Biochemist: The target is S-adenosylmethionine decarboxylase proenzyme from Alteromonadaceae, with the sequence MRLVSQQASVKGKHLLINLYEAKHLTSCTYIEEQLERVVRLCGATLLDINIHSFGENQGVTGVAMLAESHISIHTWPENGFAAIDVFMCGDCDPENAVAPLEAAFEAKRIEVTCIHRGTVGNSEKALK

The starting design is a 79-residue minibinder: QYQLIVPLDTKNASSVTFTYVSGGDIKLVRYKDDDIKGKFEYTLPVDDDKLLHDVTIEVNIDGVKKVETKTYKVQLVSQ

The two are predicted to dock like this:
Amino acid sequence: MRLVSQQASVKGKHLLINLYEAKHLTSCTYIEEQLERVVRLCGATLLDINIHSFGENQGVTGVAMLAESHISIHTWPENGFAAIDVFMCGDCDPENAVAPLEAAFEAKRIEVTCIHRGTVGNSEKALK
Amino acid sequence: QYQLIVPLDTKNASSVTFTYVSGGDIKLVRYKDDDIKGKFEYTLPVDDDKLLHDVTIEVNIDGVKKVETKTYKVQLVSQ
Repeated sequence: MRLVSQQASVKGKHLLINLYEAKHLTSCTYIEEQLERVVRLCGATLLDINIHSFGENQGVTGVAMLAESHISIHTWPENGFAAIDVFMCGDCDPENAVAPLEAAFEAKRIEVTCIHRGTVGNSEKALK
Repeated sequence: QYQLIVPLDTKNASSVTFTYVSGGDIKLVRYKDDDIKGKFEYTLPVDDDKLLHDVTIEVNIDGVKKVETKTYKVQLVSQ
């Protein structure tokens, strides 16, 4: 679904993504690869990425710093749950992150909330 | 705790997606595969106490998608 307002523009779109009954939640290498792929699919520019493991077979926390803002992830493999933030400004399409993340972690249920940040007046062009 | 309860028999579907607005934000909830087997109602989160919500429902059966929008009442669910 494309989130566009023709009457107002926004500075950024912030997707809060909850993945349930997910797999592959303990591998820093895999998670890093998936976040890098998502950055490219959303049209964003990666500046730095840091993924931290809390131990063997434990959860992972990570942040990808982007020219356009960030992607973050925190996983609870014991619950099959991952919380992912995708925040992007400019000409990026953060909605493009949803399907790849859903597939990469084999989630059986997802919940997404899209929050518009920084809405500005009607004299500006609509954001994509 | 307020929730939306959507009665829907999704027998034979591979996925069902719910899209709606709650608390001023766009929500998307999707169930796939084993999470929809034998299921005939779905509980959706809400961020407000508005009585009525329009929910767009997309059901995917063998790659064929059927989409419709229906209105549901918020219900109070005991903790």

How does it sit on the target?

Structural biologist: Its third strand pairs with a target strand, through backbone hydrogen bonds from binder I26, L28, R30 and K32 to target C114, V112, I110 and K108, respectively. R30 and K32 also form salt bridges with E102 on a target helix. All the structures and outcomes here are computed rather than measured, so real binding may differ.

Biochemist: Call the best design so far the reference, with each step built on it and compared with it. Does the R30Y variant hold the target more tightly?

Structural biologist: Seemingly not; its predicted grip loosens greatly. Arginine pairs with target E102 and rests against I110. Tyrosine cannot supply that positive charge, and the variant has no reliable placement on the target.

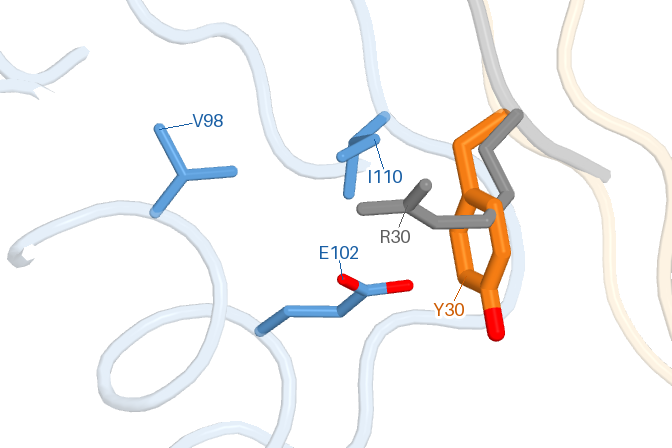
R30Y, overlaid on the earlier pose, with the old side chain gray, the new one orange, and target V98, E102 and I110 blue. Here and below, any dashes link polar atoms that lie close in one sampled model; the text goes by what most predictions agree on, which may be fewer bonds.

Biochemist: Is R30S harmful or helpful to the complex?

Structural biologist: Very harmful, by prediction, and the pose is again uncertain. Small serine fails as bulky tyrosine does, which suggests that the trouble is losing arginine's reach and charge.

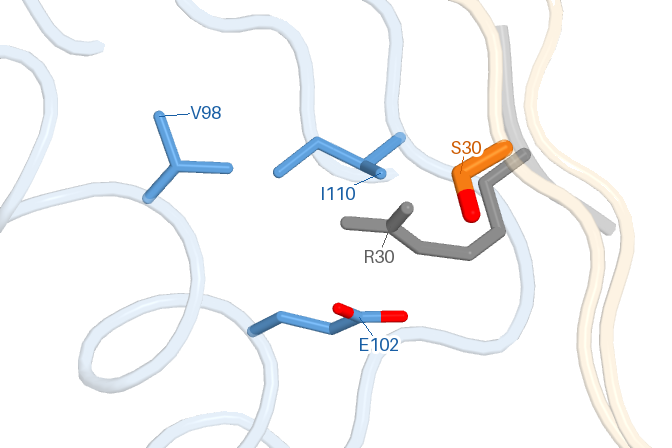
R30S beside target V98, E102 and I110.

Biochemist: Does L76R give better affinity than the reference has?

Structural biologist: No, about equal predicted affinity. Neither residue at this seventh-strand position keeps in contact with the target. Binder T19 and I26 lose their packing against target M1 and L3, apparently at little cost. The reference stays.

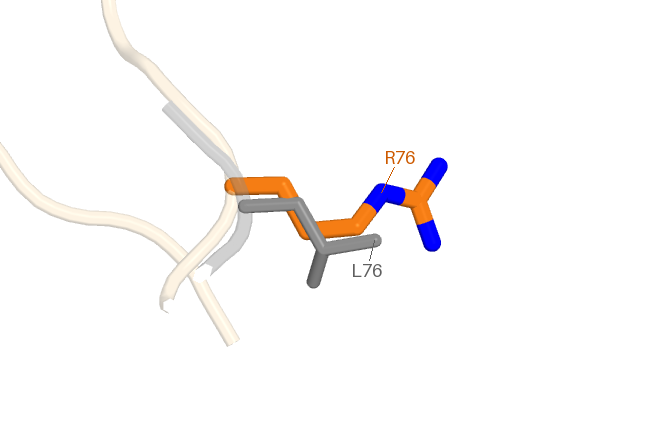
L76R, with no target residue close enough to show.

Biochemist: What happens to binding with I26E?

Structural biologist: It is predicted to go up, and I26E enters the reference. Glutamate keeps the backbone bond to target C114 but gives up isoleucine's contact with L3, while binder T19 leaves target M1. That packing seems dispensable, though no new contact explains the gain.

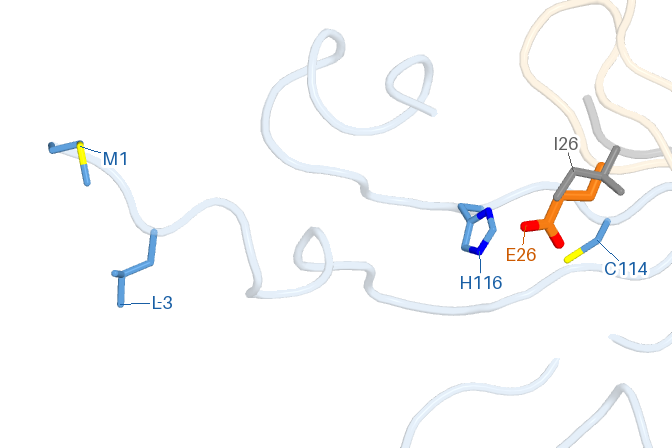
I26E with target M1, L3, C114 and H116.

Biochemist: Does K39R tighten the hold?

Structural biologist: Seemingly yes, in the prediction, so it is carried forward too. Neither side chain in this binder loop touches the target consistently. Elsewhere, binder K32 gains packing against target K108, and binder D35 no longer sits near target E21. Separating those negative charges may help, but any such effect is indirect.

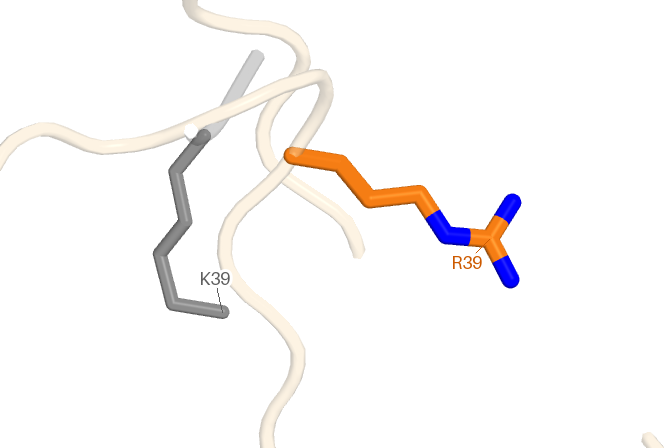
K39R, with the old binder overlaid on the new pose and no target residue nearby.

Biochemist: Does R30E harm or help the complex?

Structural biologist: It harms the modelled complex severely. Arginine's salt bridge to target E102 and its contacts with I110 give way to an unsettled pose. Glutamate would bring a negative charge up to E102, plausibly turning attraction into repulsion.

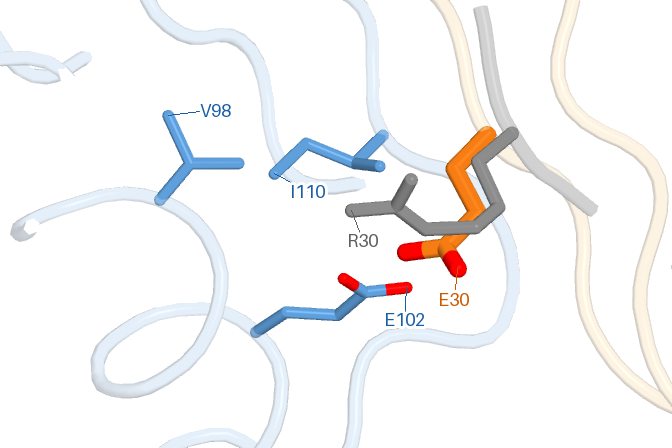
R30E, overlaid on the earlier pose, with target V98, E102 and I110.

Biochemist: Does K32Y improve on the reference's affinity?

Structural biologist: No, the expected affinity is far poorer. Tyrosine keeps the backbone bond to target K108 and lies against K108 and I110, but the salt bridge to E102 becomes a hydrogen bond. Binder D35 also returns near target E21. The lost charge or the bulky ring could be responsible.

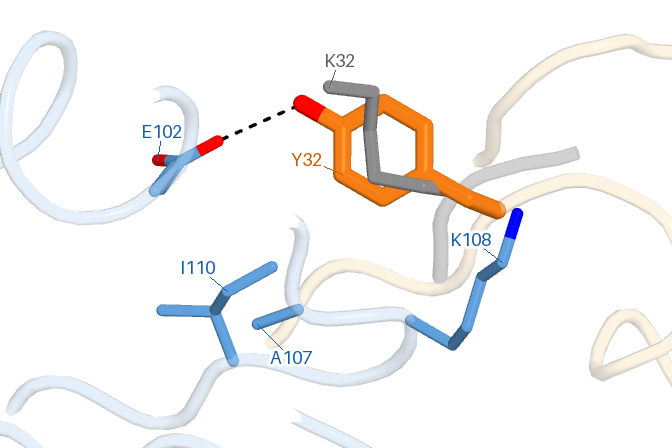
K32Y among target E102, A107, K108 and I110.

Biochemist: What does K32R do to binding?

Structural biologist: Predicted binding stays put. Arginine preserves lysine's salt bridge to target E102 and its contacts with K108, as suits another long, positive side chain. Binder L28 picks up contact with target I110 without evident benefit, so K32 remains.

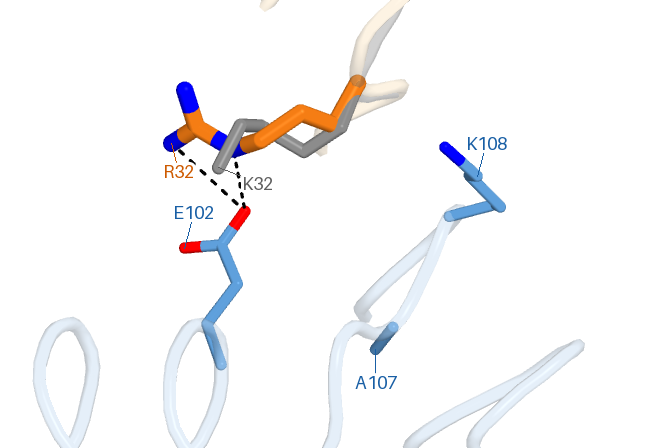
K32R with target E102, A107 and K108.

Biochemist: Does the V29N variant grip more firmly?

Structural biologist: Seemingly not; the modelled grip loosens. Valine, midway along the pairing strand, rests against target E111. Asparagine only grazes R109, I110 and E111, and the binder shifts. Valine favors strand geometry more than asparagine does, so both shape and packing may suffer.

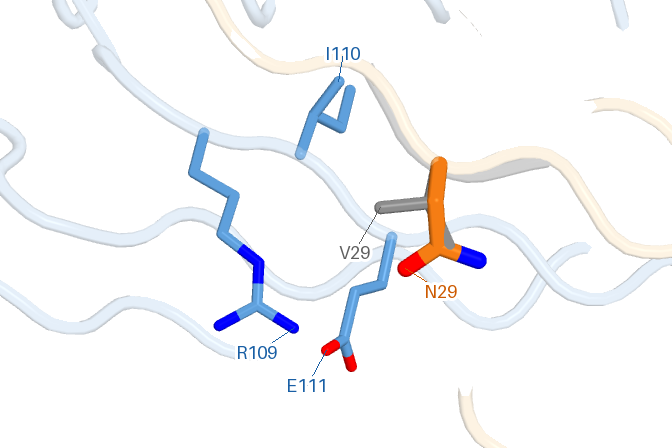
V29N opposite target R109, I110 and E111.

Biochemist: Is E26T helpful or harmful?

Structural biologist: Harmful, the prediction says. Glutamate and threonine make the same backbone bond to target C114, so the contacts leave the difference unexplained.

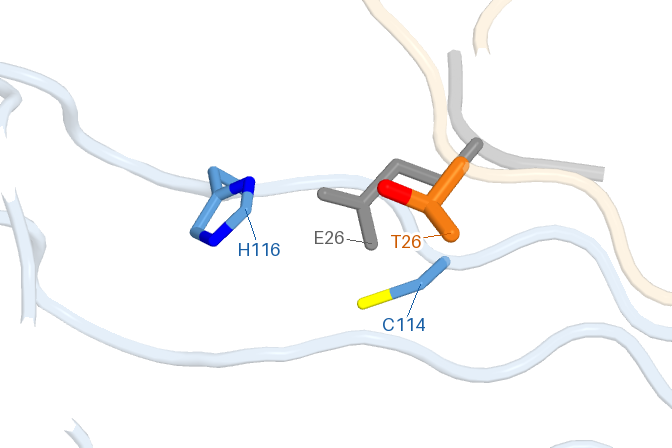
E26T near target C114 and H116.

Biochemist: Does K32Q bring better affinity?

Structural biologist: No, the computed affinity is about equal, and lysine stays. Glutamine keeps the contacts with target K108 and trades the E102 salt bridge for a hydrogen bond. Binder R30 loses packing against target I110, and binder D35 approaches target E21. Tyrosine brings the same charge loss and the same D35 approach, so its ring now looks the likelier problem.

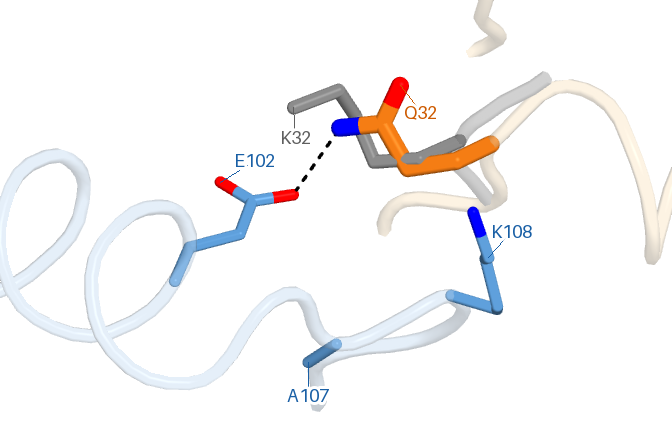
K32Q beside target E102, A107 and K108.

Biochemist: What happens to binding in the Y31Q variant?

Structural biologist: It is expected to rise, and the substitution joins the reference. Tyrosine simply lies against target R109. Glutamine keeps that contact and adds hydrogen bonds to R109 and the K108 backbone, while the backbone of binder T43 also bonds to R109. These polar links appear to outweigh the losses: binder K27 and R30 stop packing against target T113 and I110, and binder D33 loses its salt bridge to K108.

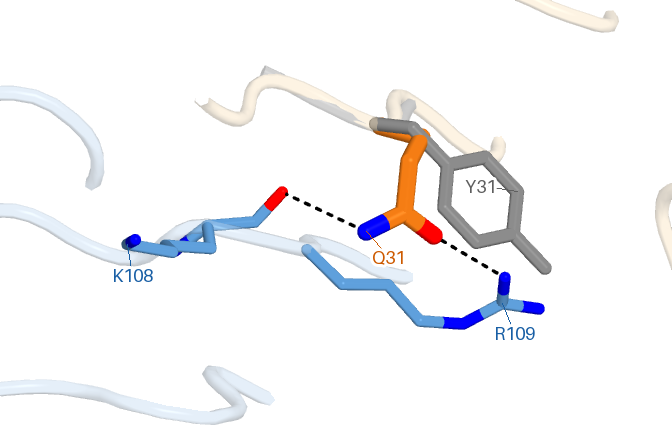
Y31Q with target K108 and R109.

Biochemist: Does L52G make the binder hold on more tightly?

Structural biologist: Seemingly not; the predicted hold is far weaker. Neither residue at this fifth-strand position has a lasting target contact. Glycine removes a hydrophobic side chain and adds flexibility, which may unsettle the binder's fold. Binder T43 loses its bond to target R109, although binder K27 and Y42 gain contacts with target T113 and E111.

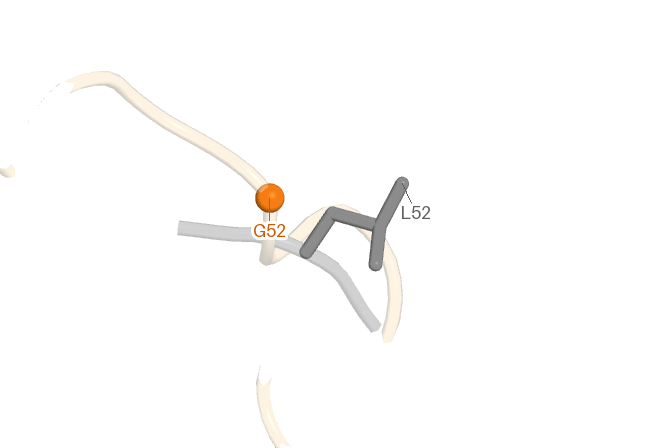
L52G, with no target residue within drawing range.

Biochemist: On the present reference, does E26T help or harm?

Structural biologist: It harms the predicted complex, this time greatly. The backbone bond to target C114 survives and binder K27 regains packing against target T113, but the link from binder T43 to target R109 disappears. That loss may contribute, though how threonine causes it is unclear.

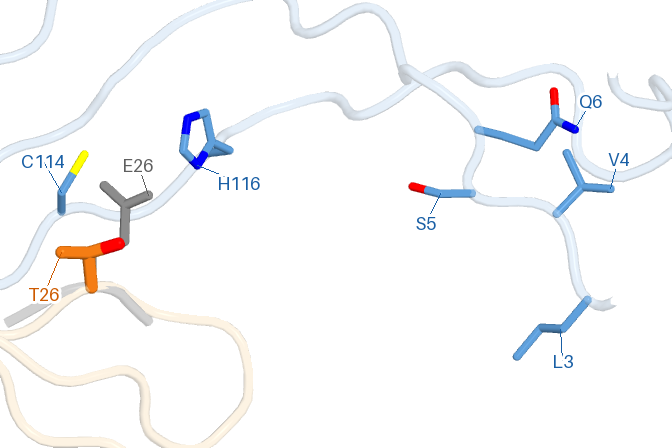
E26T with target L3, V4, S5, Q6, C114 and H116.

Biochemist: Does E26L offer better affinity than the reference?

Structural biologist: No, far poorer predicted affinity. Glutamate's backbone pairs with target C114, whereas the leucine variant cannot be placed with confidence. Isoleucine, threonine and leucine all trail glutamate, so a long, charged side chain may suit this spot, although no salt bridge appears.

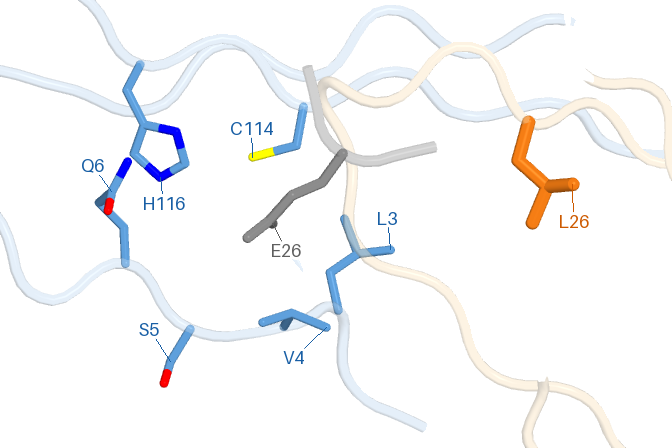
E26L, overlaid on the earlier pose, with target L3 to Q6, C114 and H116.

Biochemist: How does binding respond to K27T?

Structural biologist: It is predicted to fall sharply. Threonine hydrogen-bonds to target T113 as lysine does, and adds packing against V112 and T113. However, its binder neighbors D25 and L28 lose their own packing there. Binder T43 also releases target R109, while binder Y42 bonds to target E111. The branched side chain may disturb how the strand seats.

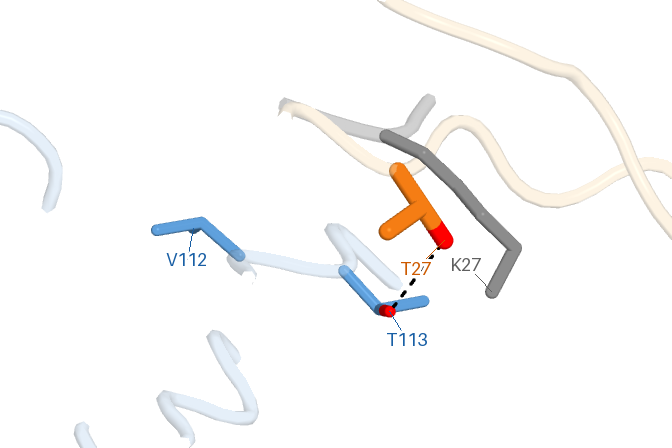
K27T opposite target V112 and T113.

Biochemist: Does the R30Q variant hold tighter?

Structural biologist: Seemingly not; its computed grip is much looser, with no dependable pose. Glutamine can form hydrogen bonds but cannot replace arginine's salt bridge to target E102. Charge appears to matter more here than at binder position 32.

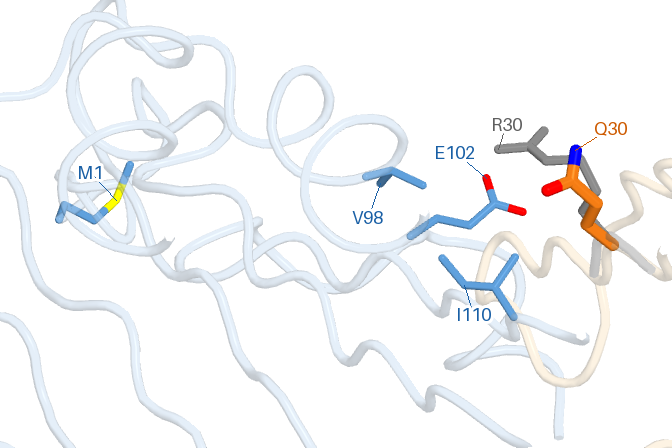
R30Q with target M1, V98, E102 and I110.

Biochemist: Is D25S harmful or helpful to the complex?

Structural biologist: Very harmful, as modelled. Aspartate, early in the pairing strand, sits against target T113, while serine merely brushes T113, C114 and I115. Binder K27 swaps its hydrogen bond to T113 for packing, and binder T43 loses its bond to target R109. Aspartate may help keep this end of the strand aligned.

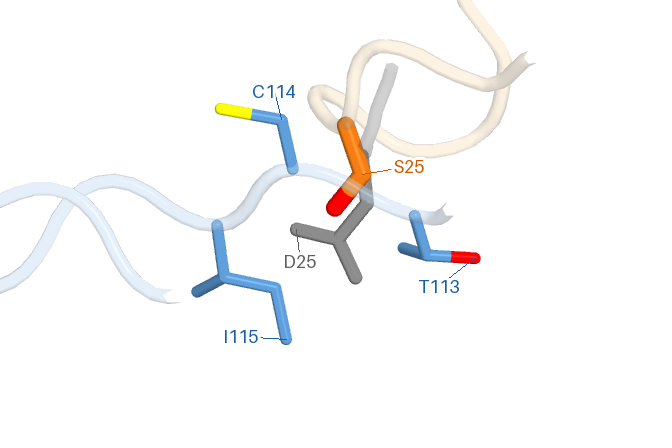
D25S near target T113, C114 and I115.

Biochemist: Which design comes out best overall?

Structural biologist: The one carrying I26E/Y31Q/K39R, which has a confidently modelled interface and is predicted to bind far better than the start. Its sequence is QYQLIVPLDTKNASSVTFTYVSGGDEKLVRQKDDDIKGRFEYTLPVDDDKLLHDVTIEVNIDGVKKVETKTYKVQLVSQ

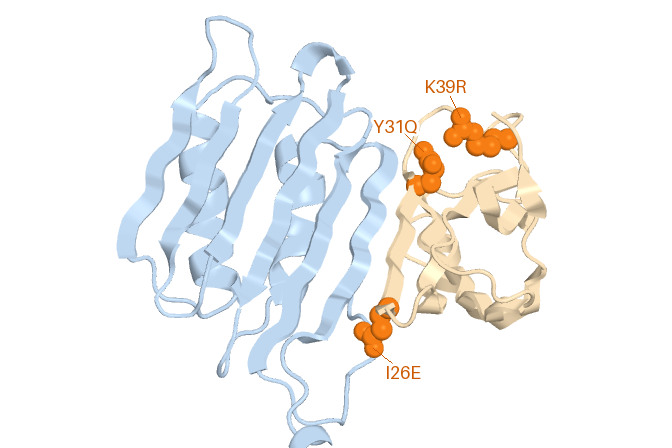
The whole final complex, with the target pale blue, the binder pale orange, and the I26E/Y31Q/K39R side chains as orange spheres.

Biochemist: So what does this target want from a binder?

Structural biologist: The predictions favor a strand, binder residues 25 to 32, whose backbone pairs with the target from K108 to C114. Along it, they favor aspartate at 25 and a hydrogen-bonding lysine at 27 facing target T113, glutamate at 26, and hydrophobic L28 and V29 against target V112 and E111. Position 30 calls for arginine to reach target E102, and 31 for glutamine to bond with target K108 and R109. Position 32 accepts a long, flexible polar side chain: lysine, arginine or glutamine.

Beyond that strand, binder D34 forms a salt bridge with target K108 in the final design, and binder T43 and P45 meet target R109 and E111. The predictions also favor R39 and L52, although neither steadily touches the target. They argue against replacing R30 or E26, and against serine at 25, threonine at 27, asparagine at 29, tyrosine at 32 and glycine at 52.